# Nanobody variants against a Cupriavidus peptidase C39 domain-containing protein

Target sequence: MLVLALGQLGHATAAEPPVRSWKAMRDEGVVRQQYDYSCGAAALATLLRHYYGEAVSETDVLKQIAARGPATLSTLSAAATHFGYEARGYALSLEALRQTNVPAIVFLHVGNDNHFSVLRSIDAYSVELADPSLGNRIYSTTDFLRLWTTRLSRDYPGRALIVMPRDARRAANPAFMRPIPARFAGLTLRPFQP

Starting nanobody, numbered sequentially: ELQLVESGGGLVQAGGSLTVSCAASGFTLSSYNVGWSRQAPGKERELVAMITRSGAPIYADTVEGRFTISRDNAKNTLYLQMNSLKPEDTAMYYCVASRRMIAVLLLNGPLYWGQGTQVTVSG

All structures and binding outcomes here are computer predictions, not measurements.

## p.Ala56Phe + p.Tyr59Phe

In the binder's CDR2 loop, Ala56 grazes target Ser93 and Ala96, while Tyr59 pairs backbones with target Ala91 and rests against Tyr156. Could two phenylalanines boost binding?

No, predicted binding stays level, and the start remains the working design. Phe56 reaches target Glu95, and Phe59 keeps both contacts, suggesting that the tyrosine hydroxyl is dispensable.

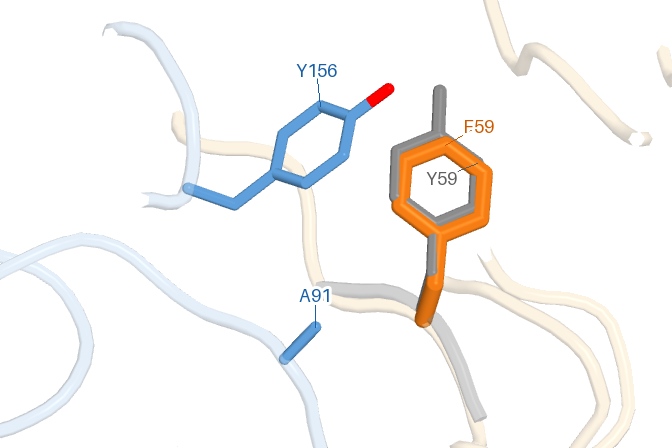
p.Tyr59Phe, with the old side chain gray, the new one orange, and target Ala91 and Tyr156 blue. Here and below, any dashes link polar atoms that lie close in one sampled model; the text counts only contacts that most of the models share.

## p.Ile58Phe + p.Leu105Arg

Binder Ile58 nestles against target Tyr90, Leu92 and Ala96. Leu105, in CDR3, touches target Thr100 and Tyr90, hydrogen-bonding to the latter through its backbone. How do these replacements affect binding?

Very negatively, in the prediction. No reliable complex emerges, perhaps because this largely nonpolar patch cannot accommodate a rigid ring, a charge, or both.

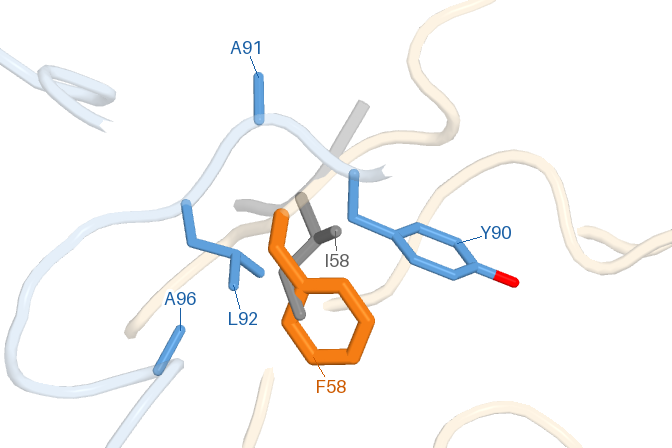
p.Ile58Phe beside target Tyr90, Ala91, Leu92 and Ala96.

## p.Met101His + p.Leu106Trp

In CDR3, Met101 lies across target Ala96, Gln99 and Thr100, and Leu106 meets target Met164. Could two aromatic replacements weaken the interaction?

Yes, predicted binding falls sharply, and the binder's placement becomes uncertain. Either ring may fit poorly where a flexible chain sat.

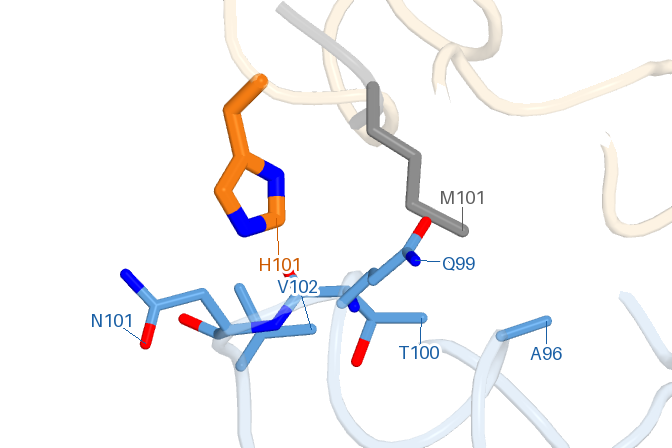
p.Met101His overlaid on the working design's pose, near target Ala96, Gln99 and Thr100.

## p.Pro57Trp + p.Met101Leu

Pro57, in CDR2, only brushes target Leu92 and Tyr156. Could tryptophan here boost binding, alongside leucine in place of Met101 against the target helix?

Yes, predicted binding improves, making this the working design. Trp57 reaches target Asp155, while Leu101 retains target Gln99 and Thr100. Either the broad ring or the less flexible leucine could be responsible.

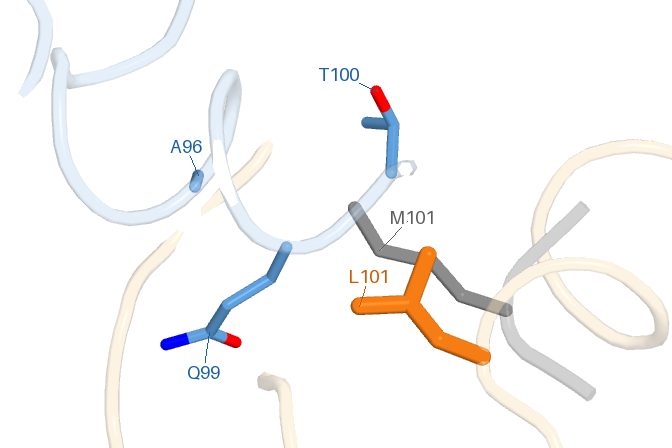
p.Met101Leu beside target Ala96, Gln99 and Thr100.

## p.Trp57Pro + p.Arg100Asn

Binder Trp57 leans on target Asp155, whereas Arg100 in CDR3 has no lasting target partner. How does binding respond to proline and asparagine?

It is predicted to weaken. Pro57 merely skims target Ala96. Binder Asp61 loses contact with target Tyr90, though binder Thr52 adds packing against target Gln99. Losing the ring or the positive charge might explain the decline.

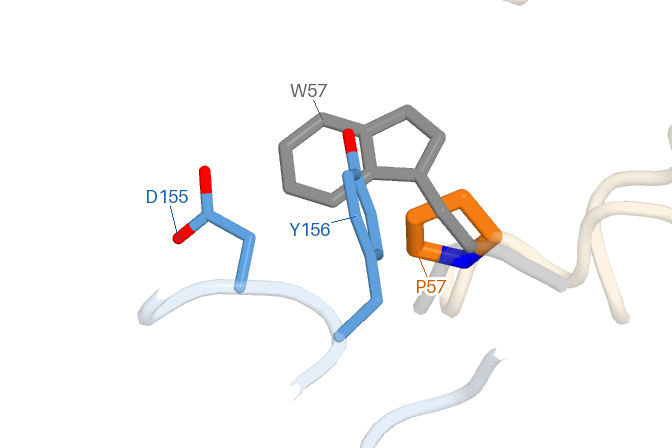
p.Trp57Pro beside target Asp155 and Tyr156.

## p.Trp57Pro + p.Leu111Val

The same ring is removed from beside target Asp155, now with a replacement at CDR3's Leu111, which makes no steady target contact. Could this weaken the interaction?

Unlikely; modelled binding stays similar. Pro57 here settles against target Tyr156. Tryptophan therefore seems inessential, and its loss alone may not explain the previous decline.

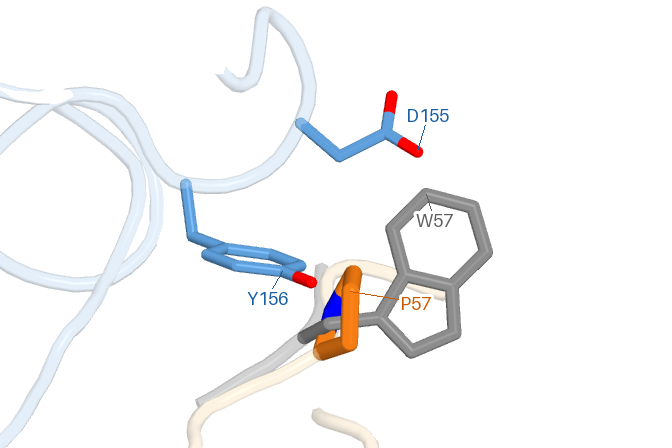
p.Trp57Pro with target Asp155 and Tyr156.

## p.Leu101Lys + p.Ile102Glu

Binder Leu101 covers target Gln99 and Thr100, and binder Ile102 touches target Val102. Could charged side chains boost binding?

No, predicted binding is far weaker, with no dependable pose. A plausible reason is the cost of stripping water from charges where nonpolar side chains sat.

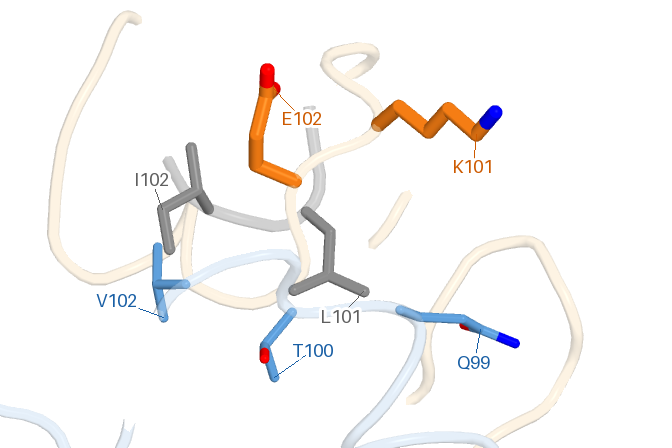
p.Leu101Lys + p.Ile102Glu overlaid on the working design's pose, near target Gln99, Thr100 and Val102.

## p.Leu101Ile

How is binding affected when binder Leu101, against target Gln99 and Thr100, becomes its isomer isoleucine?

Hardly at all, the model predicts. Both contacts survive, so the branch point seems unimportant.

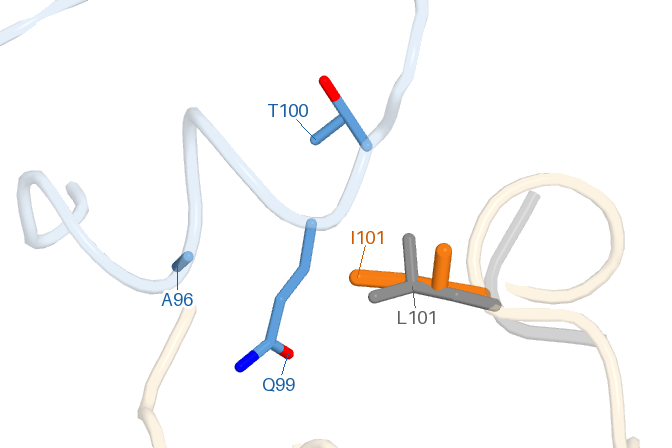
p.Leu101Ile beside target Ala96, Gln99 and Thr100.

## p.Ala56Leu + p.Leu101Met

In the working design, Ala56 touches target Ala96, and Leu101 sits farther along that helix at Gln99 and Thr100. Could longer side chains weaken the interaction?

Unlikely; predicted binding holds steady. Leu56 adds target Glu95, and Met101 preserves leucine's contacts. Position 101 appears to accept several medium-sized nonpolar residues.

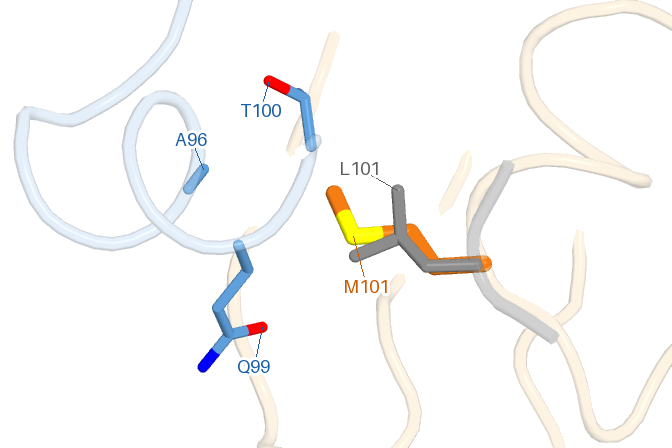
p.Leu101Met beside target Ala96, Gln99 and Thr100.

## p.Thr52Met

Thr52, in CDR2, hydrogen-bonds to target Gln99. Could methionine boost binding?

No, it is expected to reduce it. Met52 lies against target Ala96 and Gln99 without that bond, and binder Asp61 loses its contact with target Tyr90. The added nonpolar surface apparently cannot substitute for a small, well-placed hydroxyl.

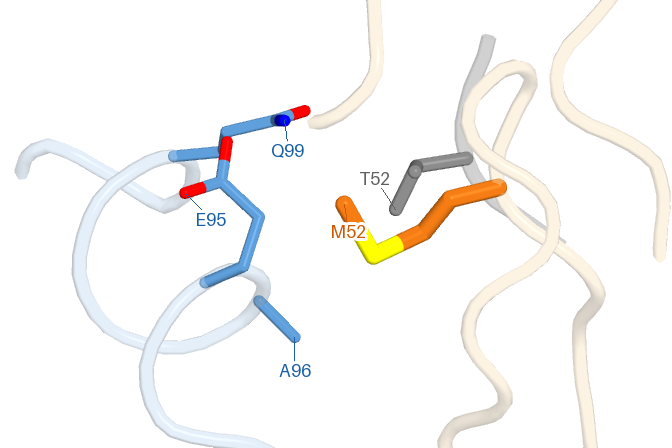
p.Thr52Met beside target Glu95, Ala96 and Gln99.

## p.Trp57Phe

What happens to binding when binder Trp57, resting on target Asp155, shrinks to phenylalanine?

Little changes in the prediction, although Phe57 only grazes target Leu92, Ala96 and Tyr156. The Asp155 contact again looks optional.

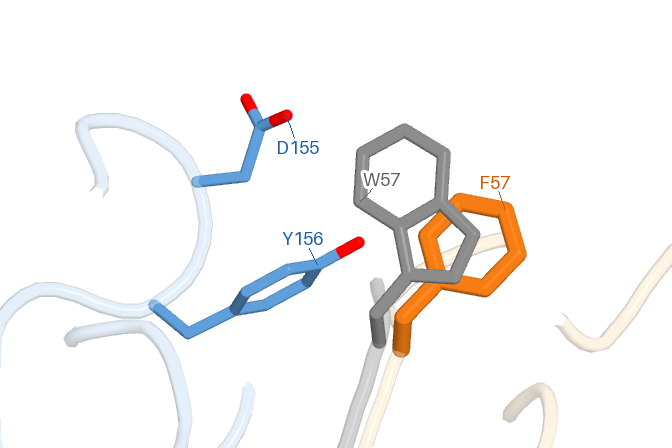
p.Trp57Phe beside target Asp155 and Tyr156.

## p.Ile58Trp + p.Leu105Ala

Binder Ile58 and Leu105 share target Tyr90. The first also touches target Leu92 and Ala96, the second Thr100 and Ile162. Could enlarging one and shrinking the other weaken the interaction?

Yes, the predicted loss is large, and no trustworthy arrangement is found. Tryptophan may crowd the patch, alanine may leave a cavity, or both.

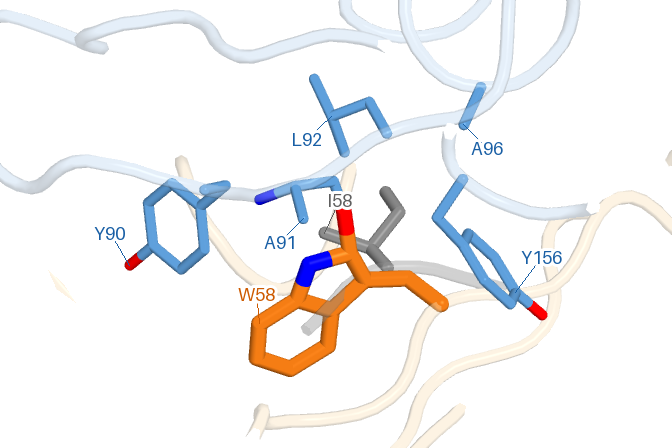
p.Ile58Trp near target Tyr90, Leu92, Ala96 and Tyr156.

## p.Leu101Tyr + p.Leu105Met

Binder Leu101 meets target Gln99 and Thr100, while Leu105 spans target Tyr90, Thr100 and Ile162. Could tyrosine and methionine boost binding?

No, computed binding drops. Tyr101 just brushes target Asn101, and Met105 has no stable contact. Binder Ile102 moves from target Val102 to Gln99, and binder Leu106 from target Met164 to Tyr90, leaving Met164 to binder Leu107. CDR3 seems to shift into a poorer fit.

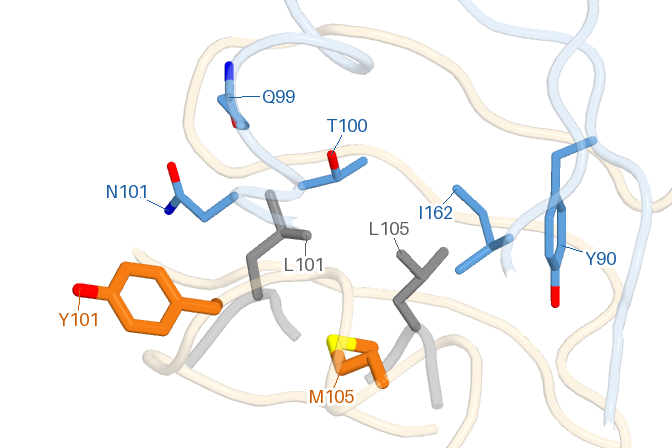
p.Leu101Tyr + p.Leu105Met near target Tyr90, Gln99, Thr100, Asn101 and Ile162.

## p.Ser54Asp + p.Ile58Val

In CDR2, Ser54 hydrogen-bonds to target Gln99, and Ile58 contacts target Tyr90, Leu92 and Ala96. How do aspartate and valine affect binding?

Negatively, according to the model. Asp54 keeps the hydrogen bond but puts a negative charge near target Glu95, while the shorter Val58 loses target Ala96. Repulsion and looser packing could each contribute.

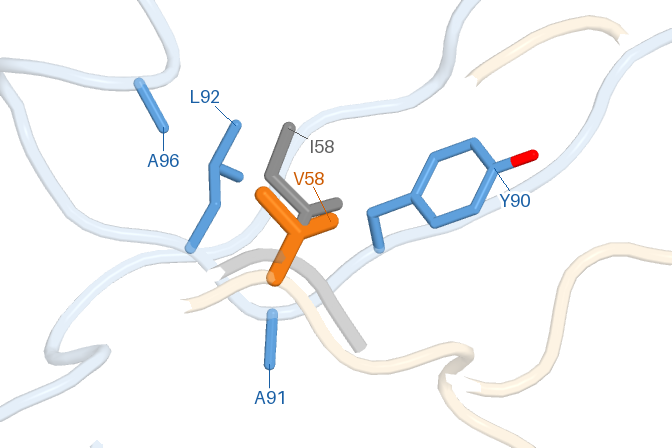
p.Ile58Val beside target Tyr90, Ala91, Leu92 and Ala96.

## p.Leu106Gly

Binder Leu106 presses against target Met164. Could removing its side chain weaken the interaction?

Unlikely; it is predicted to strengthen it, and this variant becomes the working design. Gly106 scarcely reaches Met164, but binder Ile102 takes up that contact, while binder Asp61 loses target Tyr90. Glycine's small size and backbone freedom may let CDR3 settle more comfortably.

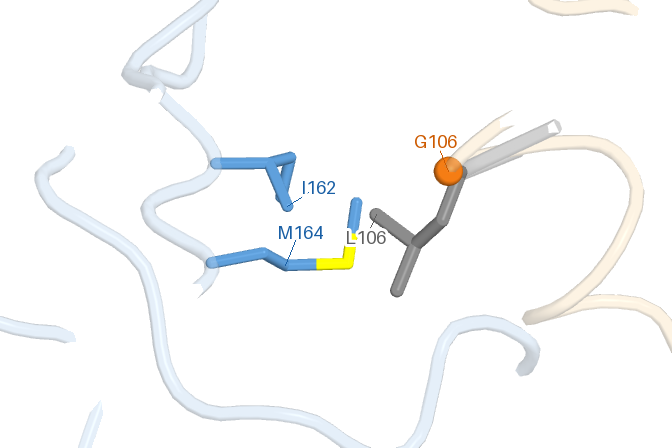
p.Leu106Gly beside target Ile162 and Met164.

## p.Ser54Thr

In the new working design, Ser54 only skims target Gln99. Could threonine boost binding?

No, predicted binding stays level, so serine remains. Thr54 does hydrogen-bond to Gln99, but it may offer little that serine's own hydroxyl cannot.

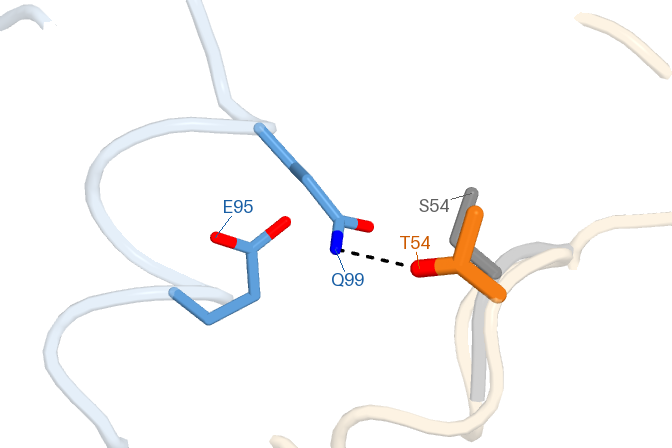
p.Ser54Thr beside target Glu95 and Gln99.

## p.Val104Leu + p.Asn108Arg

In CDR3, Val104 has no persistent target contact, and Asn108 lightly touches target Ala168. How is binding affected by leucine and arginine?

Positively, in the prediction, and both are kept. Arg108 lies against target Ala168 and hydrogen-bonds to the backbone of target Pro165 and Arg166. Leu104 still lacks a steady partner, and binder Ala56 loses target Ala96. Arginine's long reach is a plausible explanation, though neither replacement is tested alone.

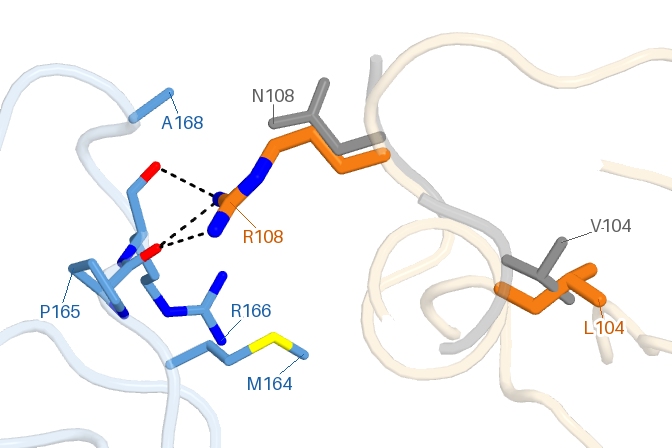
p.Val104Leu + p.Asn108Arg near target Met164, Pro165, Arg166 and Ala168.

## p.Pro57Trp + p.Met101Leu + p.Val104Leu + p.Leu106Gly + p.Asn108Arg

The best design overall carries these five replacements and is predicted to bind far better than the start.

Its sequence: ELQLVESGGGLVQAGGSLTVSCAASGFTLSSYNVGWSRQAPGKERELVAMITRSGAWIYADTVEGRFTISRDNAKNTLYLQMNSLKPEDTAMYYCVASRRLIALLGLRGPLYWGQGTQVTVSG

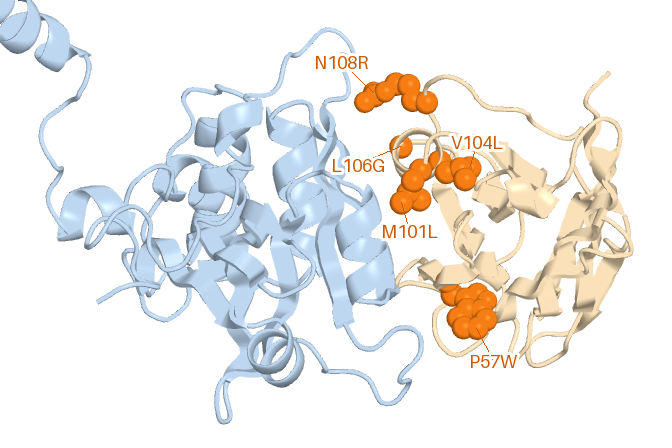
The final complex, with the target pale blue, the binder pale orange, and side chains that differ from the start as orange spheres.

## What this target wants

The predictions favor medium-sized nonpolar side chains at the center of the interface: binder Ile58 and Leu105 around target Tyr90, binder Ile102 against target Val102 and Met164, and leucine, isoleucine or methionine at binder position 101. Nearby, glycine is preferred to leucine at 106, while 56 and 57 tolerate varied sizes.

Polar contacts surround this core. The models favor small hydroxyl side chains at binder positions 52 and 54 near target Gln99, and the best design has Arg108 reaching the target backbone. Binder Arg45, Tyr59 and Asp61 use their backbones to hydrogen-bond with target Arg88, Ala91 and Gly89, respectively. Binder Glu44, Asp61 and Glu64 form salt bridges with target Arg166, Arg159 and Arg151, though no variant tests them.

The predictions argue against rings at binder positions 58 and 101, charges at 101, 102 and 105, a much smaller residue at 105, and an acid near target Glu95. These warnings all come from paired replacements, so they apply more firmly to the combinations than to any one residue.